# Redesigning a minibinder against a DUF302 domain-containing protein

The target is a DUF302 domain-containing protein.

Target sequence: MAVIDHGANAKKVGLELPATQLIIFGKPEVGTKLMQAKRTVAIDLPQKMLIWDEGGKTKVAYNDPKVLLARHGAEVPAPMVAKITGLLSKLATGDEQ

Starting binder: SRDVRVPEVSRAQARALMAAILILFAGREISRETLRMIERIFGEGGEEARREFLRLLESLFADADDADDREAKERALRFYREVVRRVRRRERRR

Computed backbone of the complex, before any changes:
């Protein structure tokens, strides 16, 4: 798990960026199974969420696991993809998708 | 279908998700830096962020029916209570 503060990093080099943080997280049990399906998925793991301020509003962004896995040609059982997607959706918005 | 999902959230929801990730994915030992981040979230976010965290935790574990998931939820709640107790103590001193 790691937190990258893009806003603080921009300030260090004299550039302006409103509050922008990236949180990188995951469990080895899940990540390993994805990498076993297709090793190149590892370049996009662990999962991550971007949180930033835009126009007075707070926003969250994360990669769609189905699209991410498809981009690598990773064949992962649909229930597992749904479980990962459900976790990210619940973290971001509660029960909404 | 979109590559990147970009839901719009409240500030309290954003604070709650940060705290949830920091608490649930920290491993066995939470570093001093991670603890400071969690304390700042619940301090600056006030009761709104604290309530939203509890709501989020219930959502995350809503279908938890094995012992490992129940234990993980209980550990997270114990840690949350300890942190919030410390934060509330500081608020009373002001």
């Amino acid at each position: 798990m790691a937190v990258i503060d893009h806003g603080a990093n921009a300030k260090k080099v004299g550039l302006e960026l409103p509050a922008t943080q990236l949180i990188i997280f995951g469990k080895p049990e899940v990540g390993t199974k994805l990498m076993q399906a297709k090793r190149t998925v590892a370049i996009d793991l662990p999962q991550k969420m971007l949180i930033w301020d835009e126009g007075g509003k707070t926003k969250v962004a994360y990669n769609d696991p189905k699209v991410l896995l498809a981009r690598h040609g990773a064949e992962v059982p649909a229930p597992m993809v749904a479980k990962i997607t459900g976790l990210l959706s619940k973290l971001a918005t509660g029960d909404e998708q | 279908s979109r590559d990147v999902r970009v839901p719009e959230v409240s500030r309290a929801q954003a604070r709650a998700l940060m705290a949830a990730i920091l608490i649930l994915f920290a491993g066995r030992e939470i570093s001093r830096e991670t603890l400071r981040m969690i304390e700042r979230i619940f301090g600056e976010g006030g009761e709104e962020a604290r309530r939203e965290f509890l709501r989020l935790l219930e959502s995350l574990f809503a279908d938890a029916d094995d012992a490992d998931d129940r234990e993980a939820k209980e550990r997270a709640l114990r840690f949350y209570r300890e942190v919030v107790r410390r934060v509330r103590r500081r608020e009373r001193r002001r």

Every structure and binding effect described here is predicted by computation, not measured.

## Mutant 1: V4I + R5H + I21N + A26I

Binder R5 pairs backbones with target Y62 and forms a salt bridge with target D64, while I21 sits against target I23, F25 and L91. Binder V4 and A26 make only glancing contact.

The predicted loss is large. No reliable complex emerges, so contacts cannot explain it, though polar asparagine plausibly suits that hydrophobic patch poorly. The starting binder remains the working design.

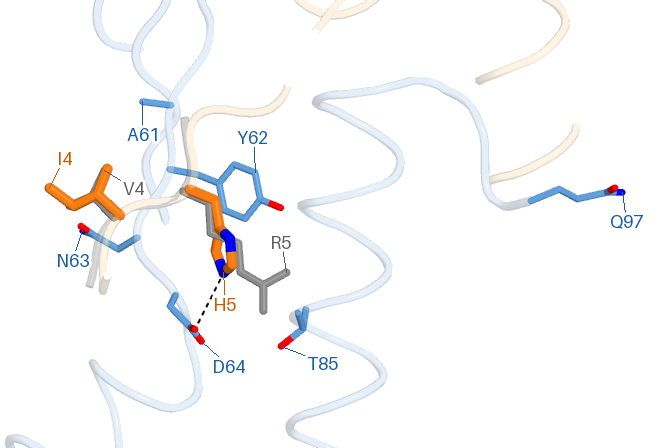
R5H and V4I near target Y62, N63 and D64, with old side chains gray, new ones orange and target residues blue. Here and below, any dashes link polar atoms that lie close in one sampled model; the text follows the consensus of the predictions, so the two can differ.

## Mutant 2: R2W + S10V + M18E + I21V

In the binder's first helix, M18 touches target I23 and I51, beside the patch under I21. Binder loop residues R2 and S10 only graze the target.

This scores far below the working design. E18 loses target I51 and V21 loses target L91, while W2 finds target R71. Adding charge and removing bulk over a greasy surface probably both hurt.

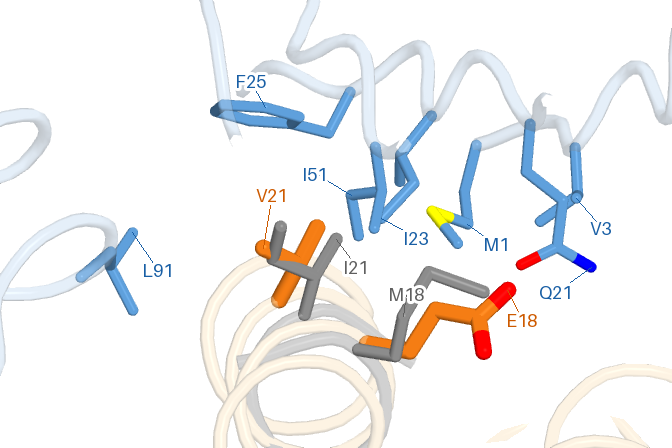
I21V and M18E beside target I23, F25, I51 and L91.

## Mutant 3: R5N + L17E

R5, on the binder's strand, engages target Y62, D64 and Q97. First-helix L17 rests on target I51, V60 and L91.

The result is a predicted loss. N5 keeps the backbone pairing but drops the salt bridge, and E17 lies against target V60, L91 and A92. Either the missing ion pair or a carboxylate among nonpolar neighbors could be responsible.

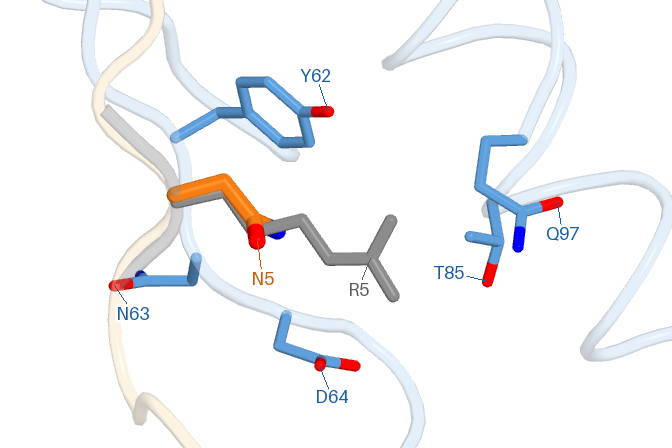
R5N near target Y62, D64 and Q97.

## Mutant 4: R2P + A20L + I38L + V84L

Binder R2 skims target D64 and V67, and A20 skims target L91. I38 and V84, in the binder's second and fourth helices, have no lasting target contact.

The mutant scores below the working design. L20 now presses on target L91, and binder L60 shifts from there to target L87. Crowding is one possible cause, disturbed packing within the binder another.

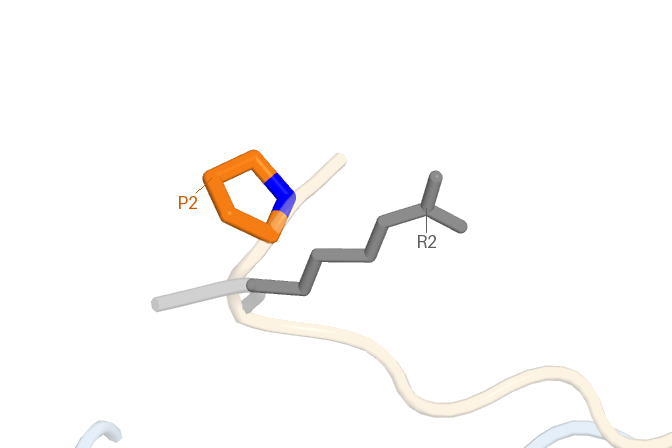
R2P, with no target residue near enough to draw.

## Mutant 5: R2P + V4R + E33R + D66S

Binder R2 and V4 lightly brush the target around N63 and D64. Binder E33 and D66 make no sustained contact.

Predicted binding is essentially unchanged. R4 hydrogen-bonds to target N63, but binder D63 approaches the like-charged target E96. These effects may cancel or simply be small, and nothing is carried forward.

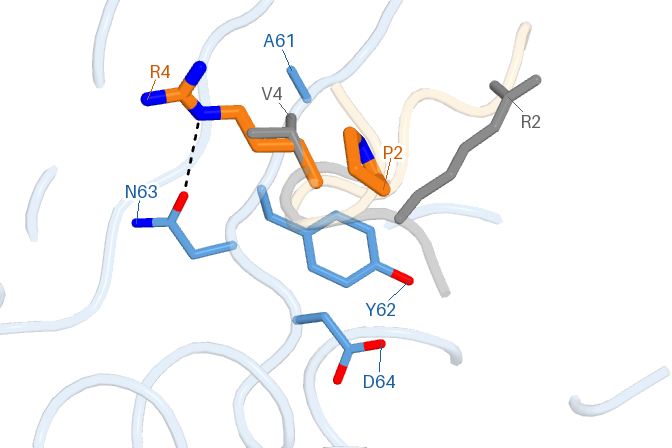
V4R and R2P near target Y62, N63 and D64.

## Mutant 6: L17A + L56I

Binder L17 lies against target I51, V60 and L91, while L56, in the third helix, only just reaches target K90 and L91.

The pair gives a predicted gain and becomes the working design. A17 makes little contact, but I56 settles onto target L91, binder I21 adds target M49, and binder R11 and A14 meet target T58. A smaller residue 17 may let the helix seat better, although neither replacement is tested alone.

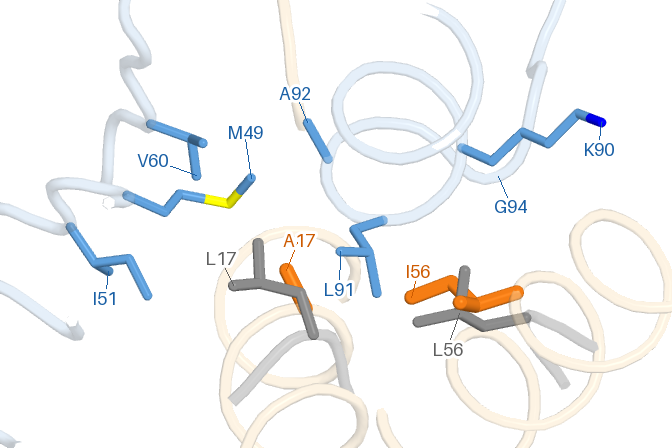
L17A and L56I around target M49, I51, V60 and L91.

## Mutant 7: V4Y + I21A + F25G + I56Q

Binder I21 and I56 share target L91, and the binder's loop residue F25 covers target F25, G26 and K27. Binder V4 is peripheral.

A large predicted loss follows. A21 retains only target F25, and G25 hardly touches anything. Q56 hydrogen-bonds to the backbone of target L91 and Y4 meets target Y62 and N63, apparently too little to offset the lost hydrophobic packing.

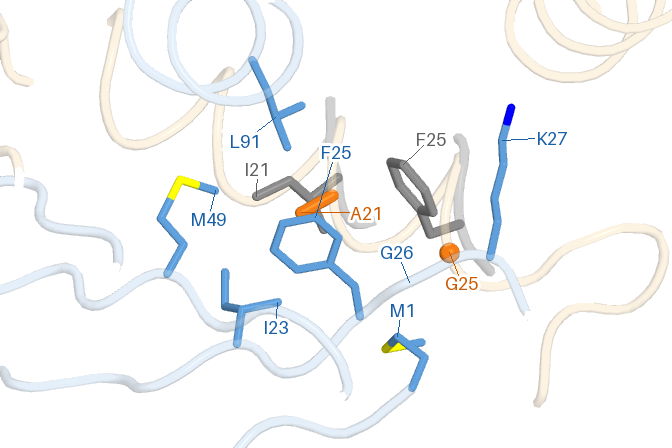
I21A and F25G facing target I23, F25, K27 and M49.

## Mutant 8: V6I + A26G

Binder strand residue V6 grazes target W52, V60 and A61, and loop residue A26 grazes target M1.

This scores level with the working design and is not kept. I6 fits more closely against target W52, yet that contact brings no evident net benefit.

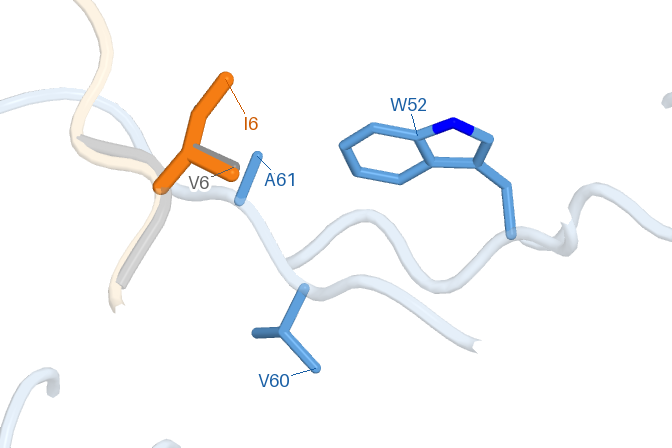
V6I beside target W52, V60 and A61.

## Mutant 9: F25V + S59Y

Binder F25 lies over target F25, G26 and K27. S59, in the third helix, contacts target K90 and G94.

The mutant falls far below the working design, and its placement is too uncertain to read contacts from. Losing the ring at 25 or forcing one in at 59 could each be to blame.

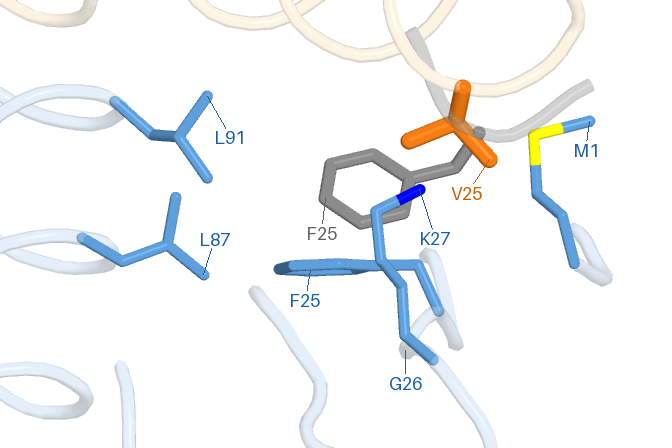
F25V, overlaid on the earlier design's pose, near target F25, G26 and K27.

## Mutant 10: V6A + Q13L + M18L + I21T

Binder Q13 hydrogen-bonds to the backbone of target T93, M18 touches target Q21 and I51, and I21 fills the hydrophobic patch. Binder V6 is loosely engaged.

Predicted binding drops sharply. L13 still touches target T93 but loses the hydrogen bond, and T21 lets go of target L91. A6 and L18 both find nonpolar contacts, so positions 13 and 21 seem the likelier causes.

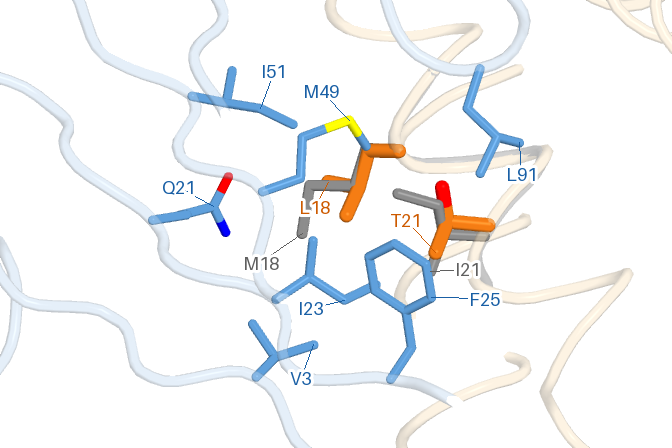
I21T and M18L against target I23, M49, I51 and L91.

## Mutant 11: V4R + P7Y + E33R + S59A

Binder strand residue P7 rests on target Y62 and T93, and S59 on target K90 and G94. Binder V4 makes faint contact and E33 none that persists.

This scores above the working design, and all four replacements are carried forward. Y7 pairs backbones with target V60, hydrogen-bonds to target Y62 and spreads over target A92 and T93. R4 meets target N63, and A59 meets target K90 and E96.

Tyrosine supplies a backbone NH and an aromatic ring that proline lacks. Since V4R and E33R appeared in the neutral mutant 5, P7Y is a likely contributor, but S59A may share the credit.

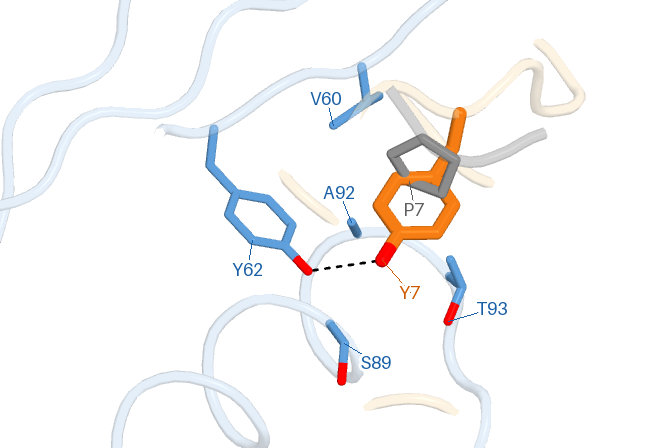
P7Y among target V60, Y62, A92 and T93.

## Mutant 12: I21W + L24R + M37H + A59V

Binder I21 nestles among target I23, F25, M49 and L91, and L24 skims target K27. Binder M37 touches target V3, and A59 target K90 and E96.

The outcome is a large predicted loss, with no dependable binding geometry. Tryptophan may overfill the patch, but there are no contacts to confirm that.

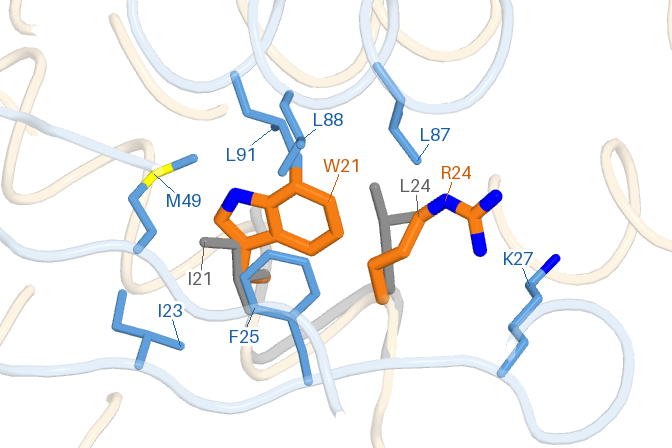
I21W and L24R near target F25, K27, M49 and L91.

## Mutant 13: R2P + R32P

Binder R2 brushes target D64 and V67, while second-helix R32 has no stable partner on the target.

The prediction hardly moves, and the working design stays. P2 is just as loosely engaged, though binder D3 gains a salt bridge with target R71. Neither binder arginine appears important.

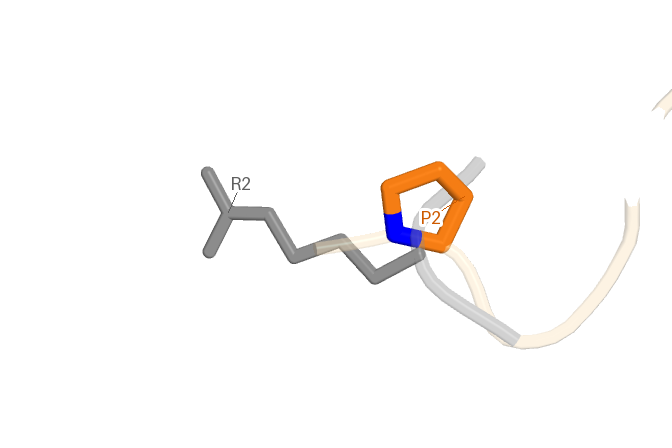
R2P, with no target residue within drawing range.

## Mutant 14: Y7I + R11T

Binder Y7 engages target V60, Y62, A92 and T93, whereas R11 now only grazes target T58.

Together they produce a predicted loss. I7 keeps the backbone bond and target T93 but gives up target Y62 and A92. T11 hydrogen-bonds to target T58. This suggests that the tyrosine side chain matters beyond strand pairing.

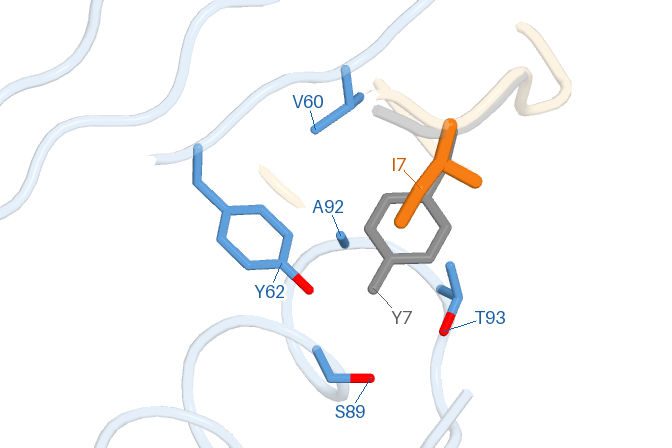
Y7I next to target V60, Y62 and T93.

## Mutant 15: I21M + L22I

Binder I21 contacts target I23, F25, M49 and L91, and its neighbor L22 contacts target M1.

The mutant scores below the working design. M21 keeps the same partners and I22 adds target V3, but binder M18 loses target I51 and binder F25 loses target L87. Side-chain shape seems to matter as well as hydrophobicity.

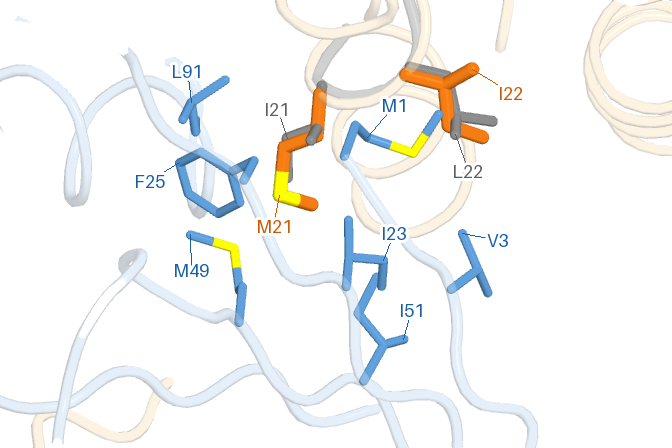
I21M and L22I by target M1, V3, I23 and F25.

## Mutant 16: Y7P + A59S

Binder Y7 hydrogen-bonds to target V60 and Y62, and A59 sits by target K90 and E96.

Predicted binding weakens. P7 loses both bonds, and its binder neighbors V6 and E8 lose packing. S59 gains a hydrogen bond to target D95. A loosened strand is the likeliest explanation, though positions 7 and 59 again change together.

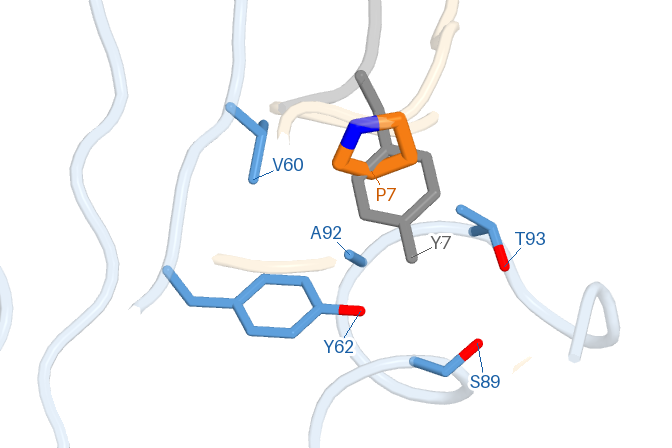
Y7P alongside target V60, Y62 and T93.

## Mutant 17: R2W + R5Y + F25V + R33M

Binder R5 lies along target Y62 and D64, and binder F25 spans target F25, G26, K27 and L87. Binder R2 and R33 make marginal contact.

Here the predicted loss is large. Y5 preserves strand pairing, but V25 reaches only target M1 and F25. As in mutant 9, the missing ring is a reasonable suspect.

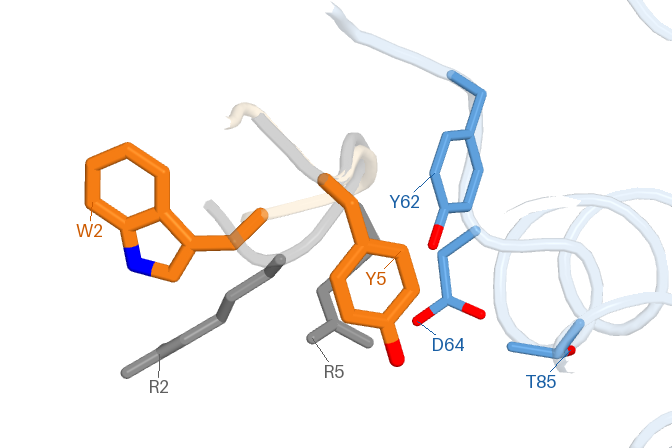
R5Y and R2W near target Y62, D64 and T85.

## Mutant 18: R2L + F25L

Binder R2 sits at the fringe near target D64 and V67, while binder F25 covers target F25, G26, K27 and L87.

This scores below the working design. L2 makes no lasting contact, L25 holds only target F25, and binder R55 loses its salt bridge with target D95. Because position 2 tolerated proline, leucine's smaller footprint at 25 probably explains the loss.

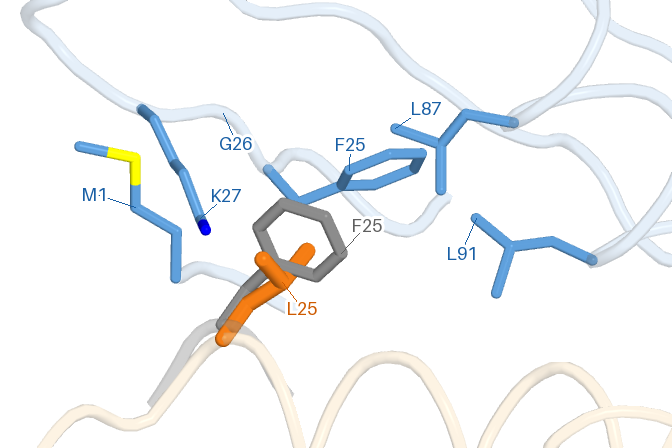
F25L opposite target F25, G26, K27 and L87.

## What this target wants

The best design is mutant 11, which scores far above the start and carries V4R + P7Y + L17A + E33R + L56I + S59A.

Final binder: SRDRRVYEVSRAQARAAMAAILILFAGREISRRTLRMIERIFGEGGEEARREFLRILEALFADADDADDREAKERALRFYREVVRRVRRRERRR

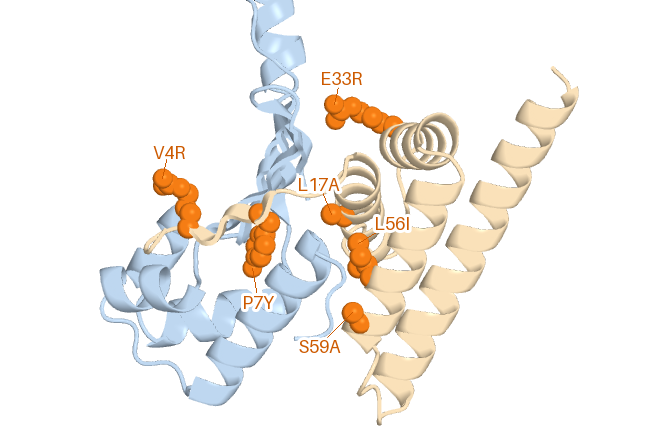
The final complex, with the target pale blue, the binder pale orange and side chains changed from the start as orange spheres.

The predictions favor a binder strand, roughly positions 3 to 9, that pairs backbones with target T58, V60, Y62 and D64. Tyrosine is the preferred residue tried at 7, offering both packing and hydrogen bonds.

They also favor closely fitted hydrophobic side chains over target I23, F25, M49, I51 and L91: methionine at binder position 18, isoleucine at 21 and phenylalanine at 25. The favored arrangement has a small alanine at 17, isoleucine at 56 and alanine at 59, though each arrived with other replacements. Binder positions 2, 4, 32 and 33 appear more forgiving.

The predictions argue against acidic residues at binder positions 17 and 18, smaller, polar or bulkier residues at 21, bulk at 59, and removing the aromatic ring at 7 or 25.